The target here is a DUF4440 domain-containing protein from Alphaproteobacteria, a member of a domain family named for its unknown function; the sequence used may be one domain of a longer protein.

Target sequence: MREDIEAVDREFEAAMKAGNALGLAGVYTTTGQALPPNAATVSGKEDIAAFWQGAIDMGVTGVELESVELEELGDTAIQVGHFTLKTADGSVADNGKYIVIWKQEDGAWKWHRDIWNSSNPVA

The site is built mostly from two target helices. One contributes Met16, Lys17, Ala18, Ala21 and Leu22, with Gly19 and Asn20 in a loop; the other runs from Lys45 to Asp57. Between them they offer small greasy patches (Ala49, Ala50, Leu22, Ile56) beside acidic residues (Glu46, Asp47, Asp57).

The binder is a 65-residue minibinder that meets this site with two helices, called helix 1 and helix 2 below.

Starting binder: MSPEERRLVENLERKAKEFVEALARLKAAKASGSDESPELAEAERKQEEQIKAREALRNYLYPPQ

Predicted starting complex, target first:
Amino acid sequence: MREDIEAVDREFEAAMKAGNALGLAGVYTTTGQALPPNAATVSGKEDIAAFWQGAIDMGVTGVELESVELEELGDTAIQVGHFTLKTADGSVADNGKYIVIWKQEDGAWKWHRDIWNSSNPVA
Amino acid sequence: MSPEERRLVENLERKAKEFVEALARLKAAKASGSDESPELAEAERKQEEQIKAREALRNYLYPPQ
């Protein structure tokens, strides 16, 4: 379970590095949602792929995900973590924290709800 | 910006836009109950094209040793 969840986080990181928006959306459940700061909820794999393609187009080339807590509840898990977003020159575009609600879908652990916000002070 | 860099940037922007448009068509096919297979295959092709375009720009800017 924990190793499977870590593997999905690495899959998301690899997809970001590849600029693979379909791969980024692929870690979400079919009815998954991304809940970005200061924006409407993004529902479903096509809109989630388009959302992450927007980040890629703006210059995001990497993400580092660090799990802080994981609460396992059978076929559901609640994860708290930290993220770092990077650009091509290796600079940090953003860093912050997230909660992911995990569900199993077709025998695979996937991101069902993904909410995050920046830890950077507002200028 | 050099002419080659501009060409690579413009190509990448075009490919990324085409991919997002393919995602919109895939979403519409799902919503209408239409056969999604052609739209999924198209989105996958456009995704591959934008990845290749991004890689080409990266290699121009940061040549491998």

Nobody measured binding here: the structures and the outcomes alike are predictions from a computer model. Each mutant was built on the reference, meaning the best design so far. A mutant that beat the reference replaced it; otherwise all its substitutions were dropped.

The first mutant combined L23F, K27N and A43L. On helix 1, Leu23 packed against target Ala49 and Ala50, while Lys27 lay along target Glu46 and Asp47 and formed a salt bridge with Asp47. Ala43, on helix 2, only grazed target Leu22. With L23F, K27N and A43L, the predicted association of this binder with the target seemed to deteriorate, and by a large margin. The model gave no reliable placement, so there were no new contacts to read. One plausible factor is that Asn27, being neutral, could not replace the lysine's charge pairing.

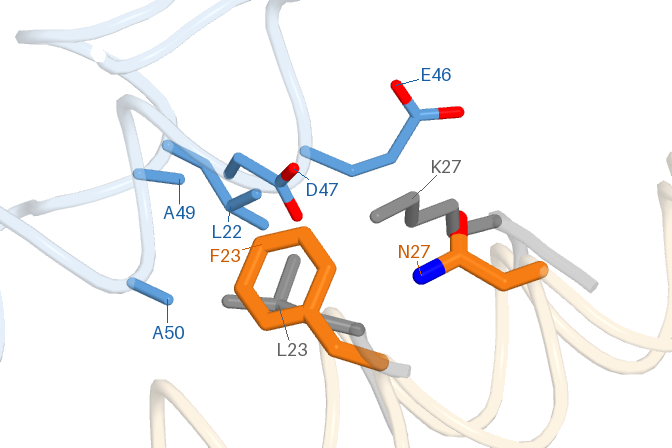
Close-up of L23F and K27N near target Leu22, Glu46, Asp47, Ala49 and Ala50, with the old side chains in gray, the new ones in orange and the target's residues in blue. Dashes in these pictures mark polar contacts in a single prediction; the description keeps to bonds found in a majority of the models.

The second mutant carried K30R and E55D. Lys30, on helix 1, packed on target Glu46 and formed a salt bridge with it; Glu55, on helix 2, had no steady contact with the target. Predicted effect on affinity, K30R with E55D: detrimental, though not drastically so. Arg30 kept both the packing and the salt bridge to Glu46, as expected for another positive side chain. The visible loss was at binder Arg54, which gave up its packing on target Ile56 and its salt bridge with Asp57. Glu55 is its neighbor in sequence, but the pair of substitutions leaves the cause open.

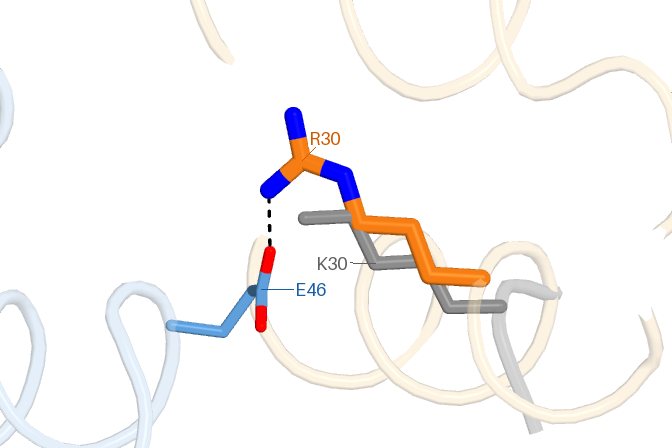
Close-up of K30R beside target Glu46.

Next came L23V with Q47R. Leu23 was again the residue on Ala49 and Ala50; Gln47, on helix 2, hydrogen-bonded to target Asn20 and packed on Asn20 and Leu22. The interaction made by the L23V, Q47R variant was predicted to lose a great deal of strength against the reference. No trustworthy pose came out. Valine is smaller than leucine and arginine brings a charge where Gln47 had no acidic partner, so either change may have hurt.

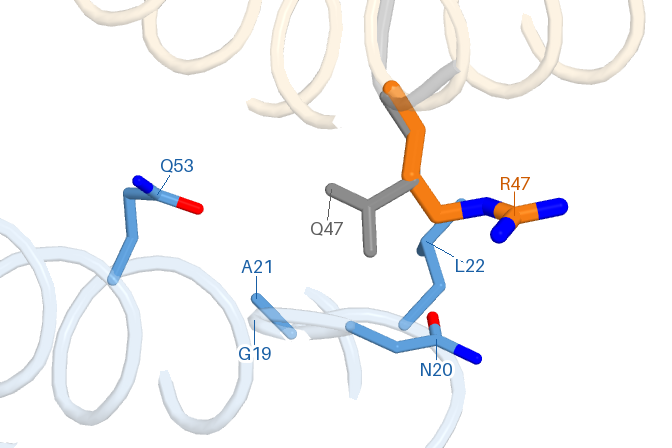
Close-up of Q47R, laid onto the earlier design's pose, with target Gly19, Asn20, Ala21, Leu22 and Gln53.

Another mutant put together L26Y, K27H and R54I. Leu26 packed on target Glu46, Lys27 held its salt bridge with Asp47, and Arg54 on helix 2 packed on Ile56 while pairing with Asp57. L26Y, K27H and R54I yielded a binder that, compared to the reference, was predicted to grip the target much less firmly. The new side chains could not be placed with confidence. Isoleucine cannot form a salt bridge and histidine is mostly uncharged at neutral pH, so weaker pairing with the two aspartates is a reasonable guess.

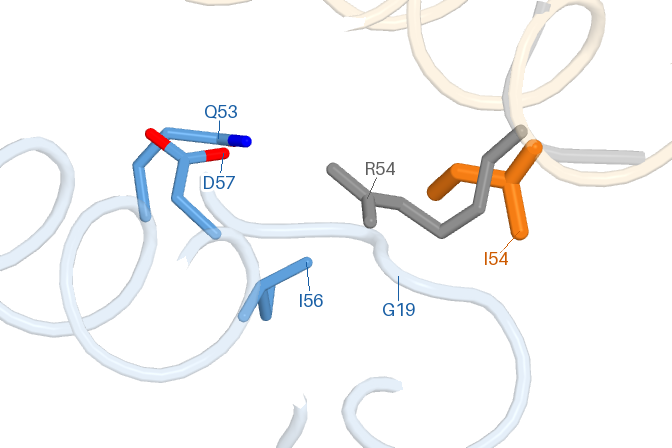
Close-up of R54I, laid onto the earlier design's pose, with target Gly19, Gln53, Ile56 and Asp57.

K27I, E44M and Q50H were then combined. Lys27 was the partner of target Asp47, Glu44 on helix 2 made only marginal contact with Leu22, and Gln50 hydrogen-bonded to the backbone of Gly19 and to Gln53. Introducing K27I, E44M and Q50H into the binder sharply decreased its predicted affinity for the target. The interface was too uncertain to list new contacts. At position 27, a greasy isoleucine facing Glu46 and Asp47 would probably be a poor match.

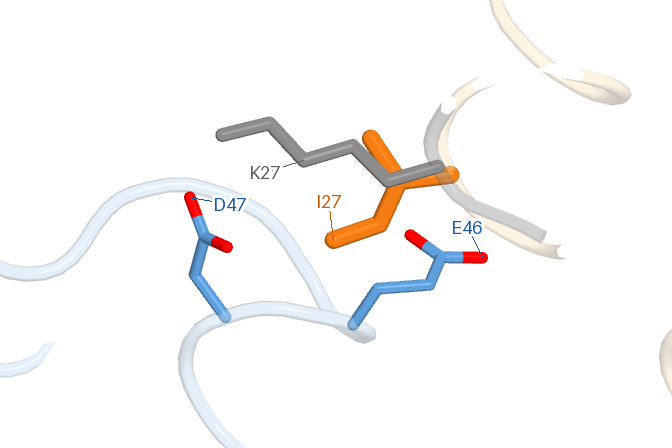
Close-up of K27I with target Glu46 and Asp47.

The following mutant held L23I, L26F and I51D. Leu23 covered the two alanines, Leu26 packed on Glu46, and Ile51 on helix 2 packed on target Gly19 and Asn20. L23I, L26F and I51D were evaluated for their predicted effect on binding to the target, and the call was strongly unfavorable. Again the model offered no dependable contacts. The aspartate is the most drastic change in character, since it puts a negative charge where a nonpolar side chain had packed, but its share of the loss was not isolated.

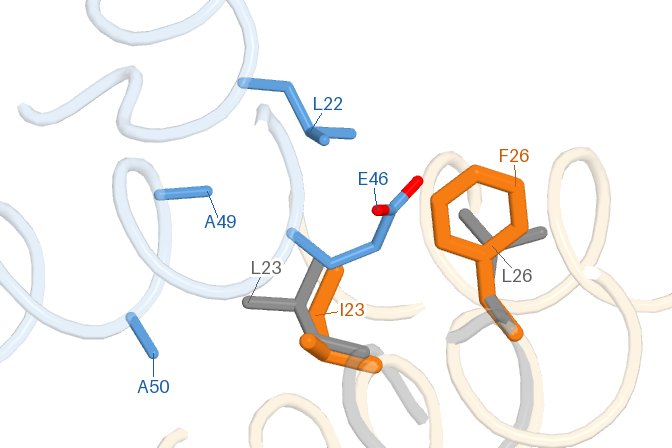
Close-up of L23I and L26F, laid onto the earlier design's pose, with target Leu22, Glu46, Ala49 and Ala50.

L23R was tried together with E44I. The first replaced the leucine on Ala49 and Ala50, the second the glutamate at the edge of Leu22. With L23R and E44I, the association of this binder with the target was predicted to deteriorate severely. No pose was firm enough to interpret. A long, charged arginine is likely a bad substitute for a leucine resting on two alanines.

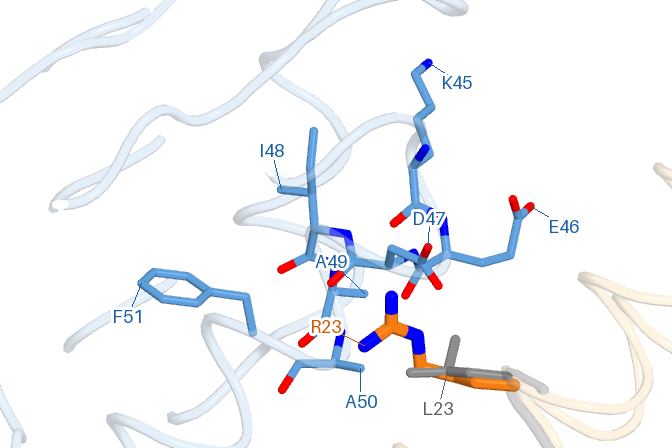
Close-up of L23R, laid onto the earlier design's pose, with target residues Lys45 through Ala50 and Phe51.

The next pair, Q47N and I51K, sat entirely on helix 2. Gln47 touched target Asn20 and Leu22, with a hydrogen bond to Asn20; Ile51 packed on Gly19 and Asn20. Predicted effect on affinity, Q47N with I51K: strongly detrimental. This time the contacts were readable. Asn47 kept the hydrogen bond to Asn20 and the packing on Leu22 but no longer packed on Asn20, and Lys51 packed on Asn20 but not Gly19. The shorter asparagine and the charged lysine may each have thinned the packing, though such small losses hardly account for so large a drop.

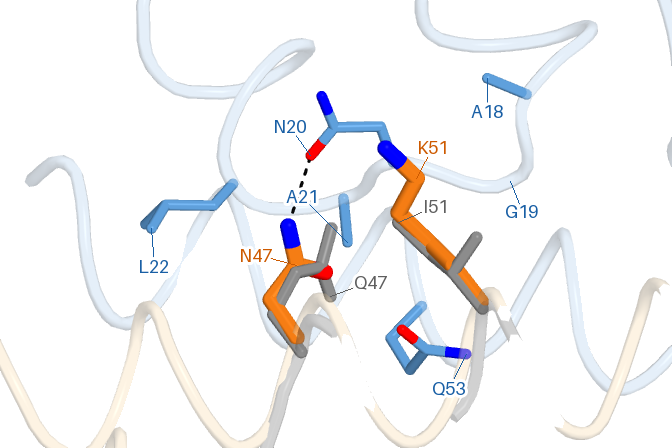
Close-up of Q47N and I51K with target Ala18, Gly19, Asn20, Ala21, Leu22 and Gln53.

A16S and K30R came next, both on helix 1. Ala16 made only slight contact with target Gln53 and Asp57; Lys30 held Glu46 by packing and a salt bridge. The interaction made by the A16S, K30R variant was predicted to gain strength over the reference. Ser16 now hydrogen-bonded to Asp57, and Arg30 preserved both contacts with Glu46. There were costs: binder Val20 moved its packing from Gln53 to Ala50, Gln50 lost its bond to the Gly19 backbone, and Arg54 lost its salt bridge with Asp57. The serine's new polar contact is the likeliest benefit, but the two changes were not separated. Both were carried forward in the new reference.

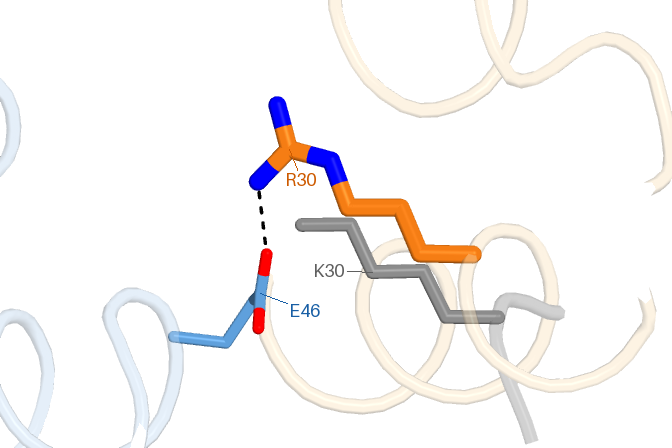
Close-up of K30R with target Glu46.

On that background, S16N, V20I and R54T were combined. Ser16 hydrogen-bonded to Asp57, Val20 packed on Ala50, and Arg54 now hydrogen-bonded to the backbone of target Ala18 while packing on Ile56. S16N, V20I and R54T yielded a binder that, compared to the reference, was predicted to grip the target far less firmly. There was no settled pose. Threonine is much shorter than arginine and uncharged, so it probably could not cover the same ground.

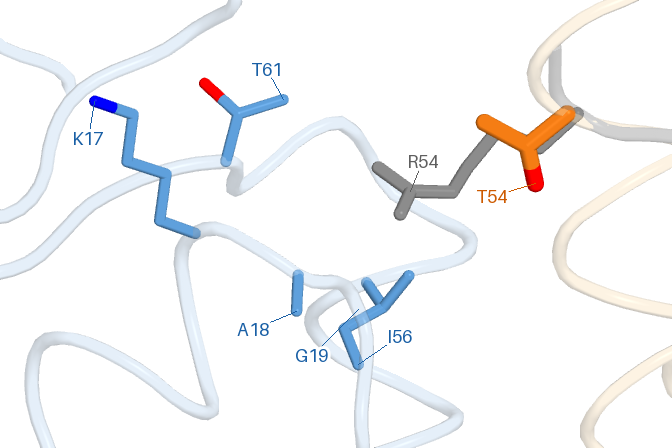
Close-up of R54T, laid onto the earlier design's pose, with target Lys17, Ala18, Gly19, Ile56 and Thr61.

L23Q and R58N followed. Leu23 was still on Ala49 and Ala50; Arg58, on helix 2, had no steady contact. Introducing L23Q and R58N into the binder greatly decreased its predicted affinity for the target. Contacts could not be assigned reliably. Glutamine's polar end is a plausible problem against the alanines.

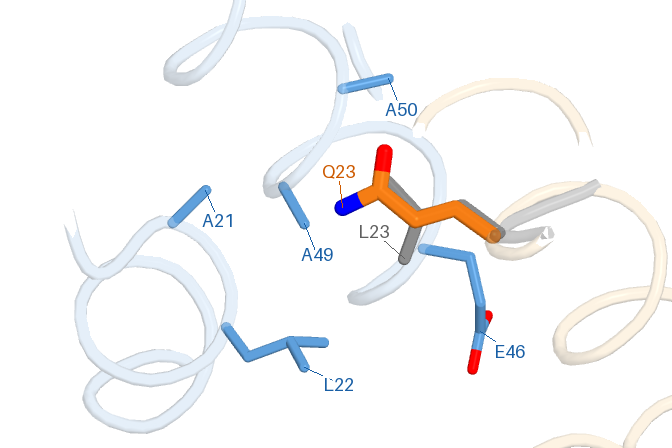
Close-up of L23Q, laid onto the earlier design's pose, with target Ala21, Leu22, Glu46, Ala49 and Ala50.

L23A was paired with L26M, changing the side chain on the alanines and the one on Glu46. L23A and L26M were evaluated for their predicted effect on binding to the target, and the call was heavily unfavorable. The model could not fix the interface. Alanine at 23 removes most of the leucine's bulk, which would be expected to leave the target's alanines poorly covered.

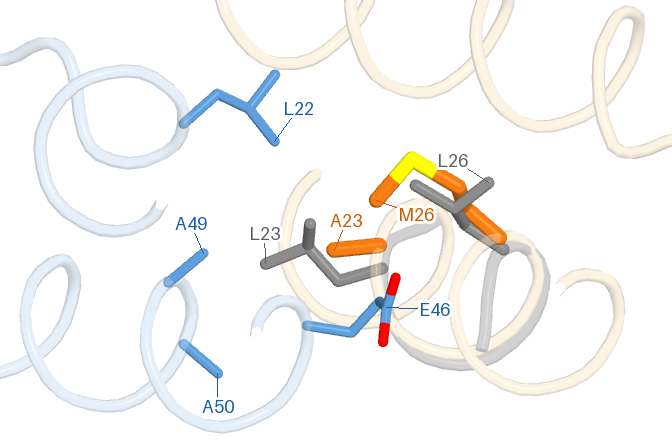
Close-up of L23A and L26M, laid onto the earlier design's pose, with target Leu22, Glu46, Ala49 and Ala50.

Then came K15R, V20K and Q50F. Lys15 made no steady contact, Val20 packed on Ala50, and Gln50 hydrogen-bonded to Asp57. With K15R, V20K and Q50F, the association of this binder with the target was predicted to improve. Lys20 packed on Gln53 and formed a salt bridge with Asp57, while Phe50 packed on Gln53 and Ile56. Arg54 gained a hydrogen bond to the Lys17 backbone but gave up Ile56. Arg15 still touched nothing steadily. A positive charge near an aspartate and an aromatic ring near an isoleucine both make sense, though their shares are unknown. All three substitutions joined the reference.

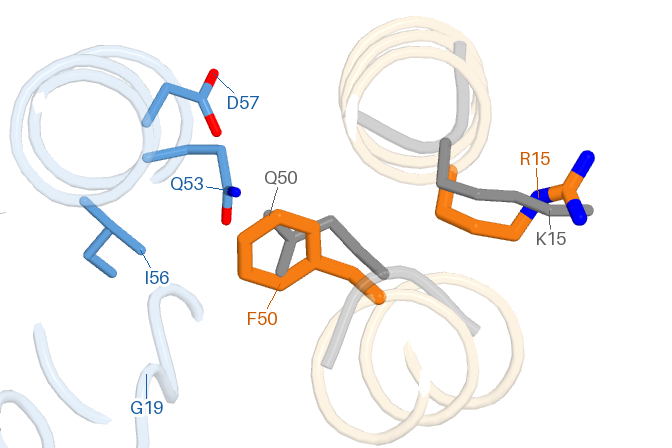
Close-up of Q50F and K15R with target Gly19, Gln53, Ile56 and Asp57.

S16T, L23I and F50Q were tested on the new reference. Ser16 hydrogen-bonded to Asp57, Leu23 packed on Ala49 and Ala50, and Phe50 packed on Gln53 and Ile56. Predicted effect on affinity, S16T with L23I and F50Q: detrimental, to a moderate degree. Thr16 made only faint contact with Asp57, Ile23 packed on Glu46 instead of the alanines, and Gln50 just brushed Gln53 and Asp57. Arg54 regained Ile56 but lost the Lys17 backbone, and Lys20 lost its packing on Gln53. The reduced nonpolar packing fits the result, without singling out one change.

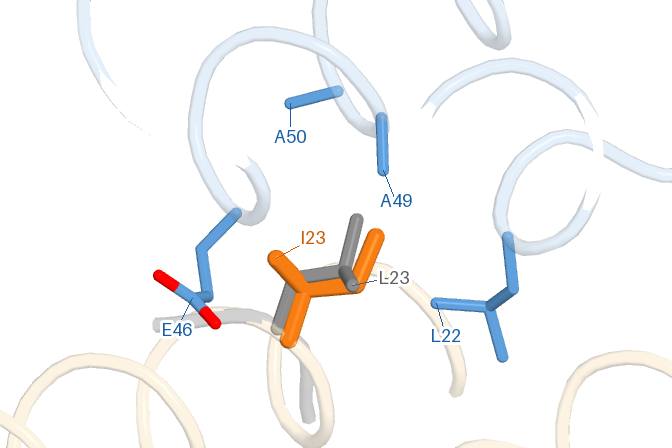
Close-up of L23I with target Leu22, Glu46, Ala49 and Ala50.

K27H returned, now with A43L. Lys27 still paired with Asp47, and Ala43 still sat at the margin of Leu22. The interaction made by the K27H, A43L variant was predicted to lose much of its strength against the reference. No credible set of contacts emerged. The loss of a dependable positive charge at 27 is again a reasonable suspect.

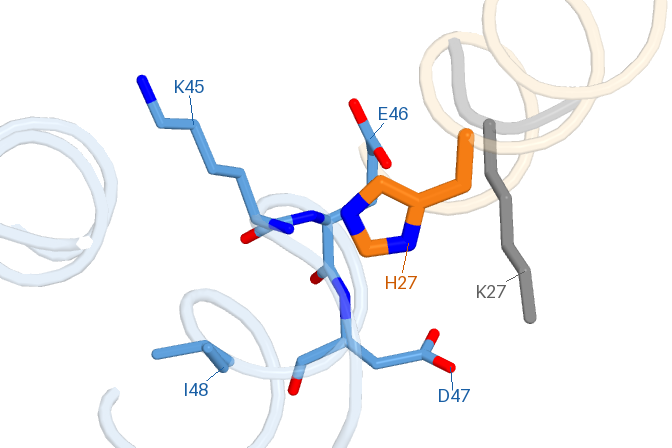
Close-up of K27H, laid onto the earlier design's pose, with target Lys45, Glu46, Asp47 and Ile48.

The next mutant joined S16A and Q47N. Ser16 held Asp57 by a hydrogen bond; Gln47 bonded to Asn20 and to the backbones of Ala21 and Leu22, besides packing on Asn20 and Leu22. S16A and Q47N yielded a binder that, compared to the reference, was predicted to grip the target far less firmly. Its pose was unresolved. Alanine cannot make the serine's side-chain hydrogen bond, and asparagine has a shorter reach than glutamine.

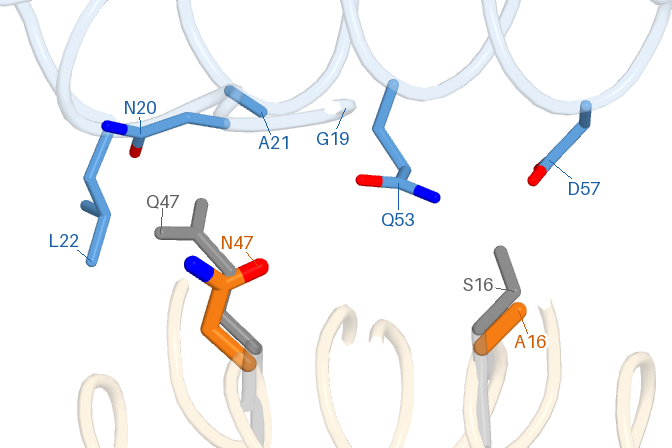
Close-up of Q47N and S16A, laid onto the earlier design's pose, with target Gly19, Asn20, Ala21, Leu22, Gln53 and Asp57.

S16K and E44K added two lysines. Ser16 was the hydrogen-bonding partner of Asp57, and Glu44 lay at the fringe of Leu22. Introducing S16K and E44K into the binder markedly decreased its predicted affinity for the target. Lys16 packed on Asp57 without a listed salt bridge, Lys44 made the same marginal contact as before, and Phe50 lost its packing on Gln53. These modest shifts do not fully explain the size of the drop.

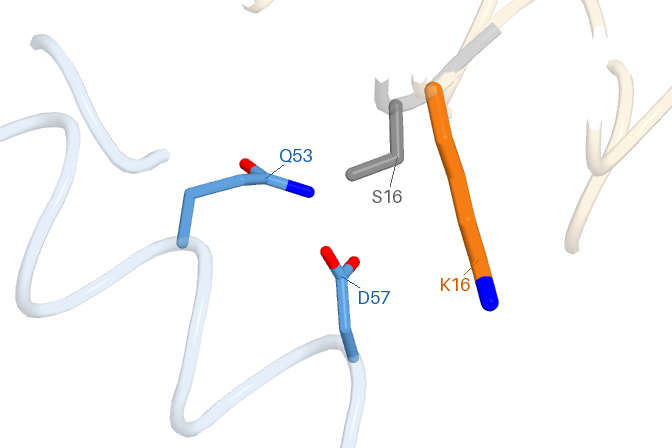
Close-up of S16K with target Gln53 and Asp57.

L26F was tried with E44D. Leu26 packed on Glu46, and Glu44 remained peripheral to Leu22. L26F and E44D were evaluated for their predicted effect on binding to the target, and the call was very unfavorable. With no reliable pose, the contacts gave no explanation.

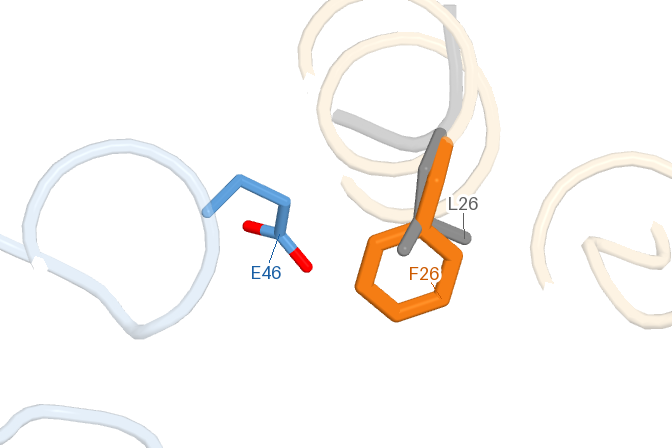
Close-up of L26F, laid onto the earlier design's pose, with target Glu46.

F50G and R54H were introduced together. Phe50 packed on Gln53 and Ile56; Arg54 hydrogen-bonded to the backbones of Lys17 and Ala18. With F50G and R54H, the association of this binder with the target was predicted to deteriorate badly. The arrangement was left undefined. Glycine has no side chain to replace the phenylalanine's packing, which probably contributed.

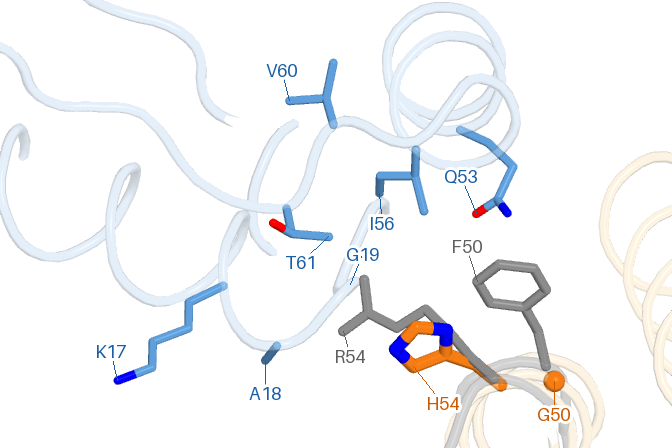
Close-up of R54H and F50G, laid onto the earlier design's pose, with target Lys17, Ala18, Gly19, Gln53, Ile56, Val60 and Thr61.

The overall best was therefore the reference carrying K15R, A16S, V20K, K30R and Q50F, predicted to bind better than the starting design.

Best design: MSPEERRLVENLERRSKEFKEALARLKAARASGSDESPELAEAERKQEEFIKAREALRNYLYPPQ

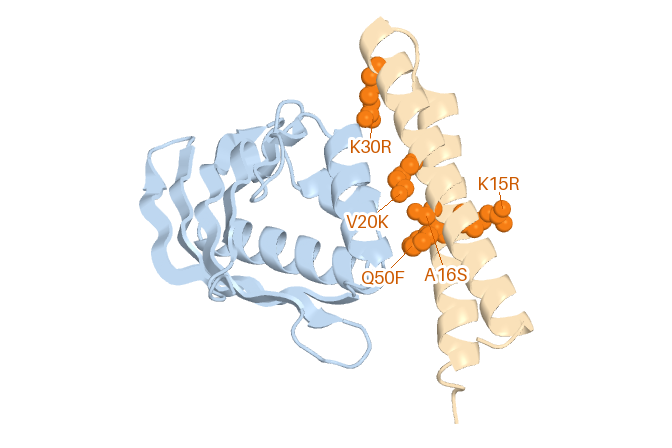
The whole complex, with the target in pale blue, the binder in pale orange and the side chains that differ from the start as orange spheres.

What does this target want from a binder? On helix 1, the predictions favor leucine at 23 over the target's alanine patch: Phe, Val, Ile, Arg, Gln and Ala all came out worse, though always with other changes alongside. Leu26 likewise had no successful replacement among Tyr, Phe and Met. Phe19, which packed on Ala21, Leu22 and Gln53, was never varied, so its importance is only inferred from its contacts.

The acidic residues call for positive charge. Lys27 suits Asp47, and Asn, His and Ile there all accompanied large losses. At 30, either Lys or Arg can pair with Glu46. Lys20 and Ser16 both meet Asp57; Asn, Thr, Ala and Lys at 16 all appeared in weaker mutants.

On helix 2, the predictions favor Gln47 for Asn20 and its surroundings, a nonpolar Ile51 by the Gly19 loop, Phe50 against Gln53 and Ile56, and Arg54 reaching the Lys17 and Ala18 backbones. Avoid shortening Gln47, charging position 51, or stripping the bulk from 50. Changes at Glu44 never paid off either, even though it barely met the target, so light contact alone is no license to mutate. Because every mutant changed at least two positions, treat these as well-supported leanings, not isolated effects.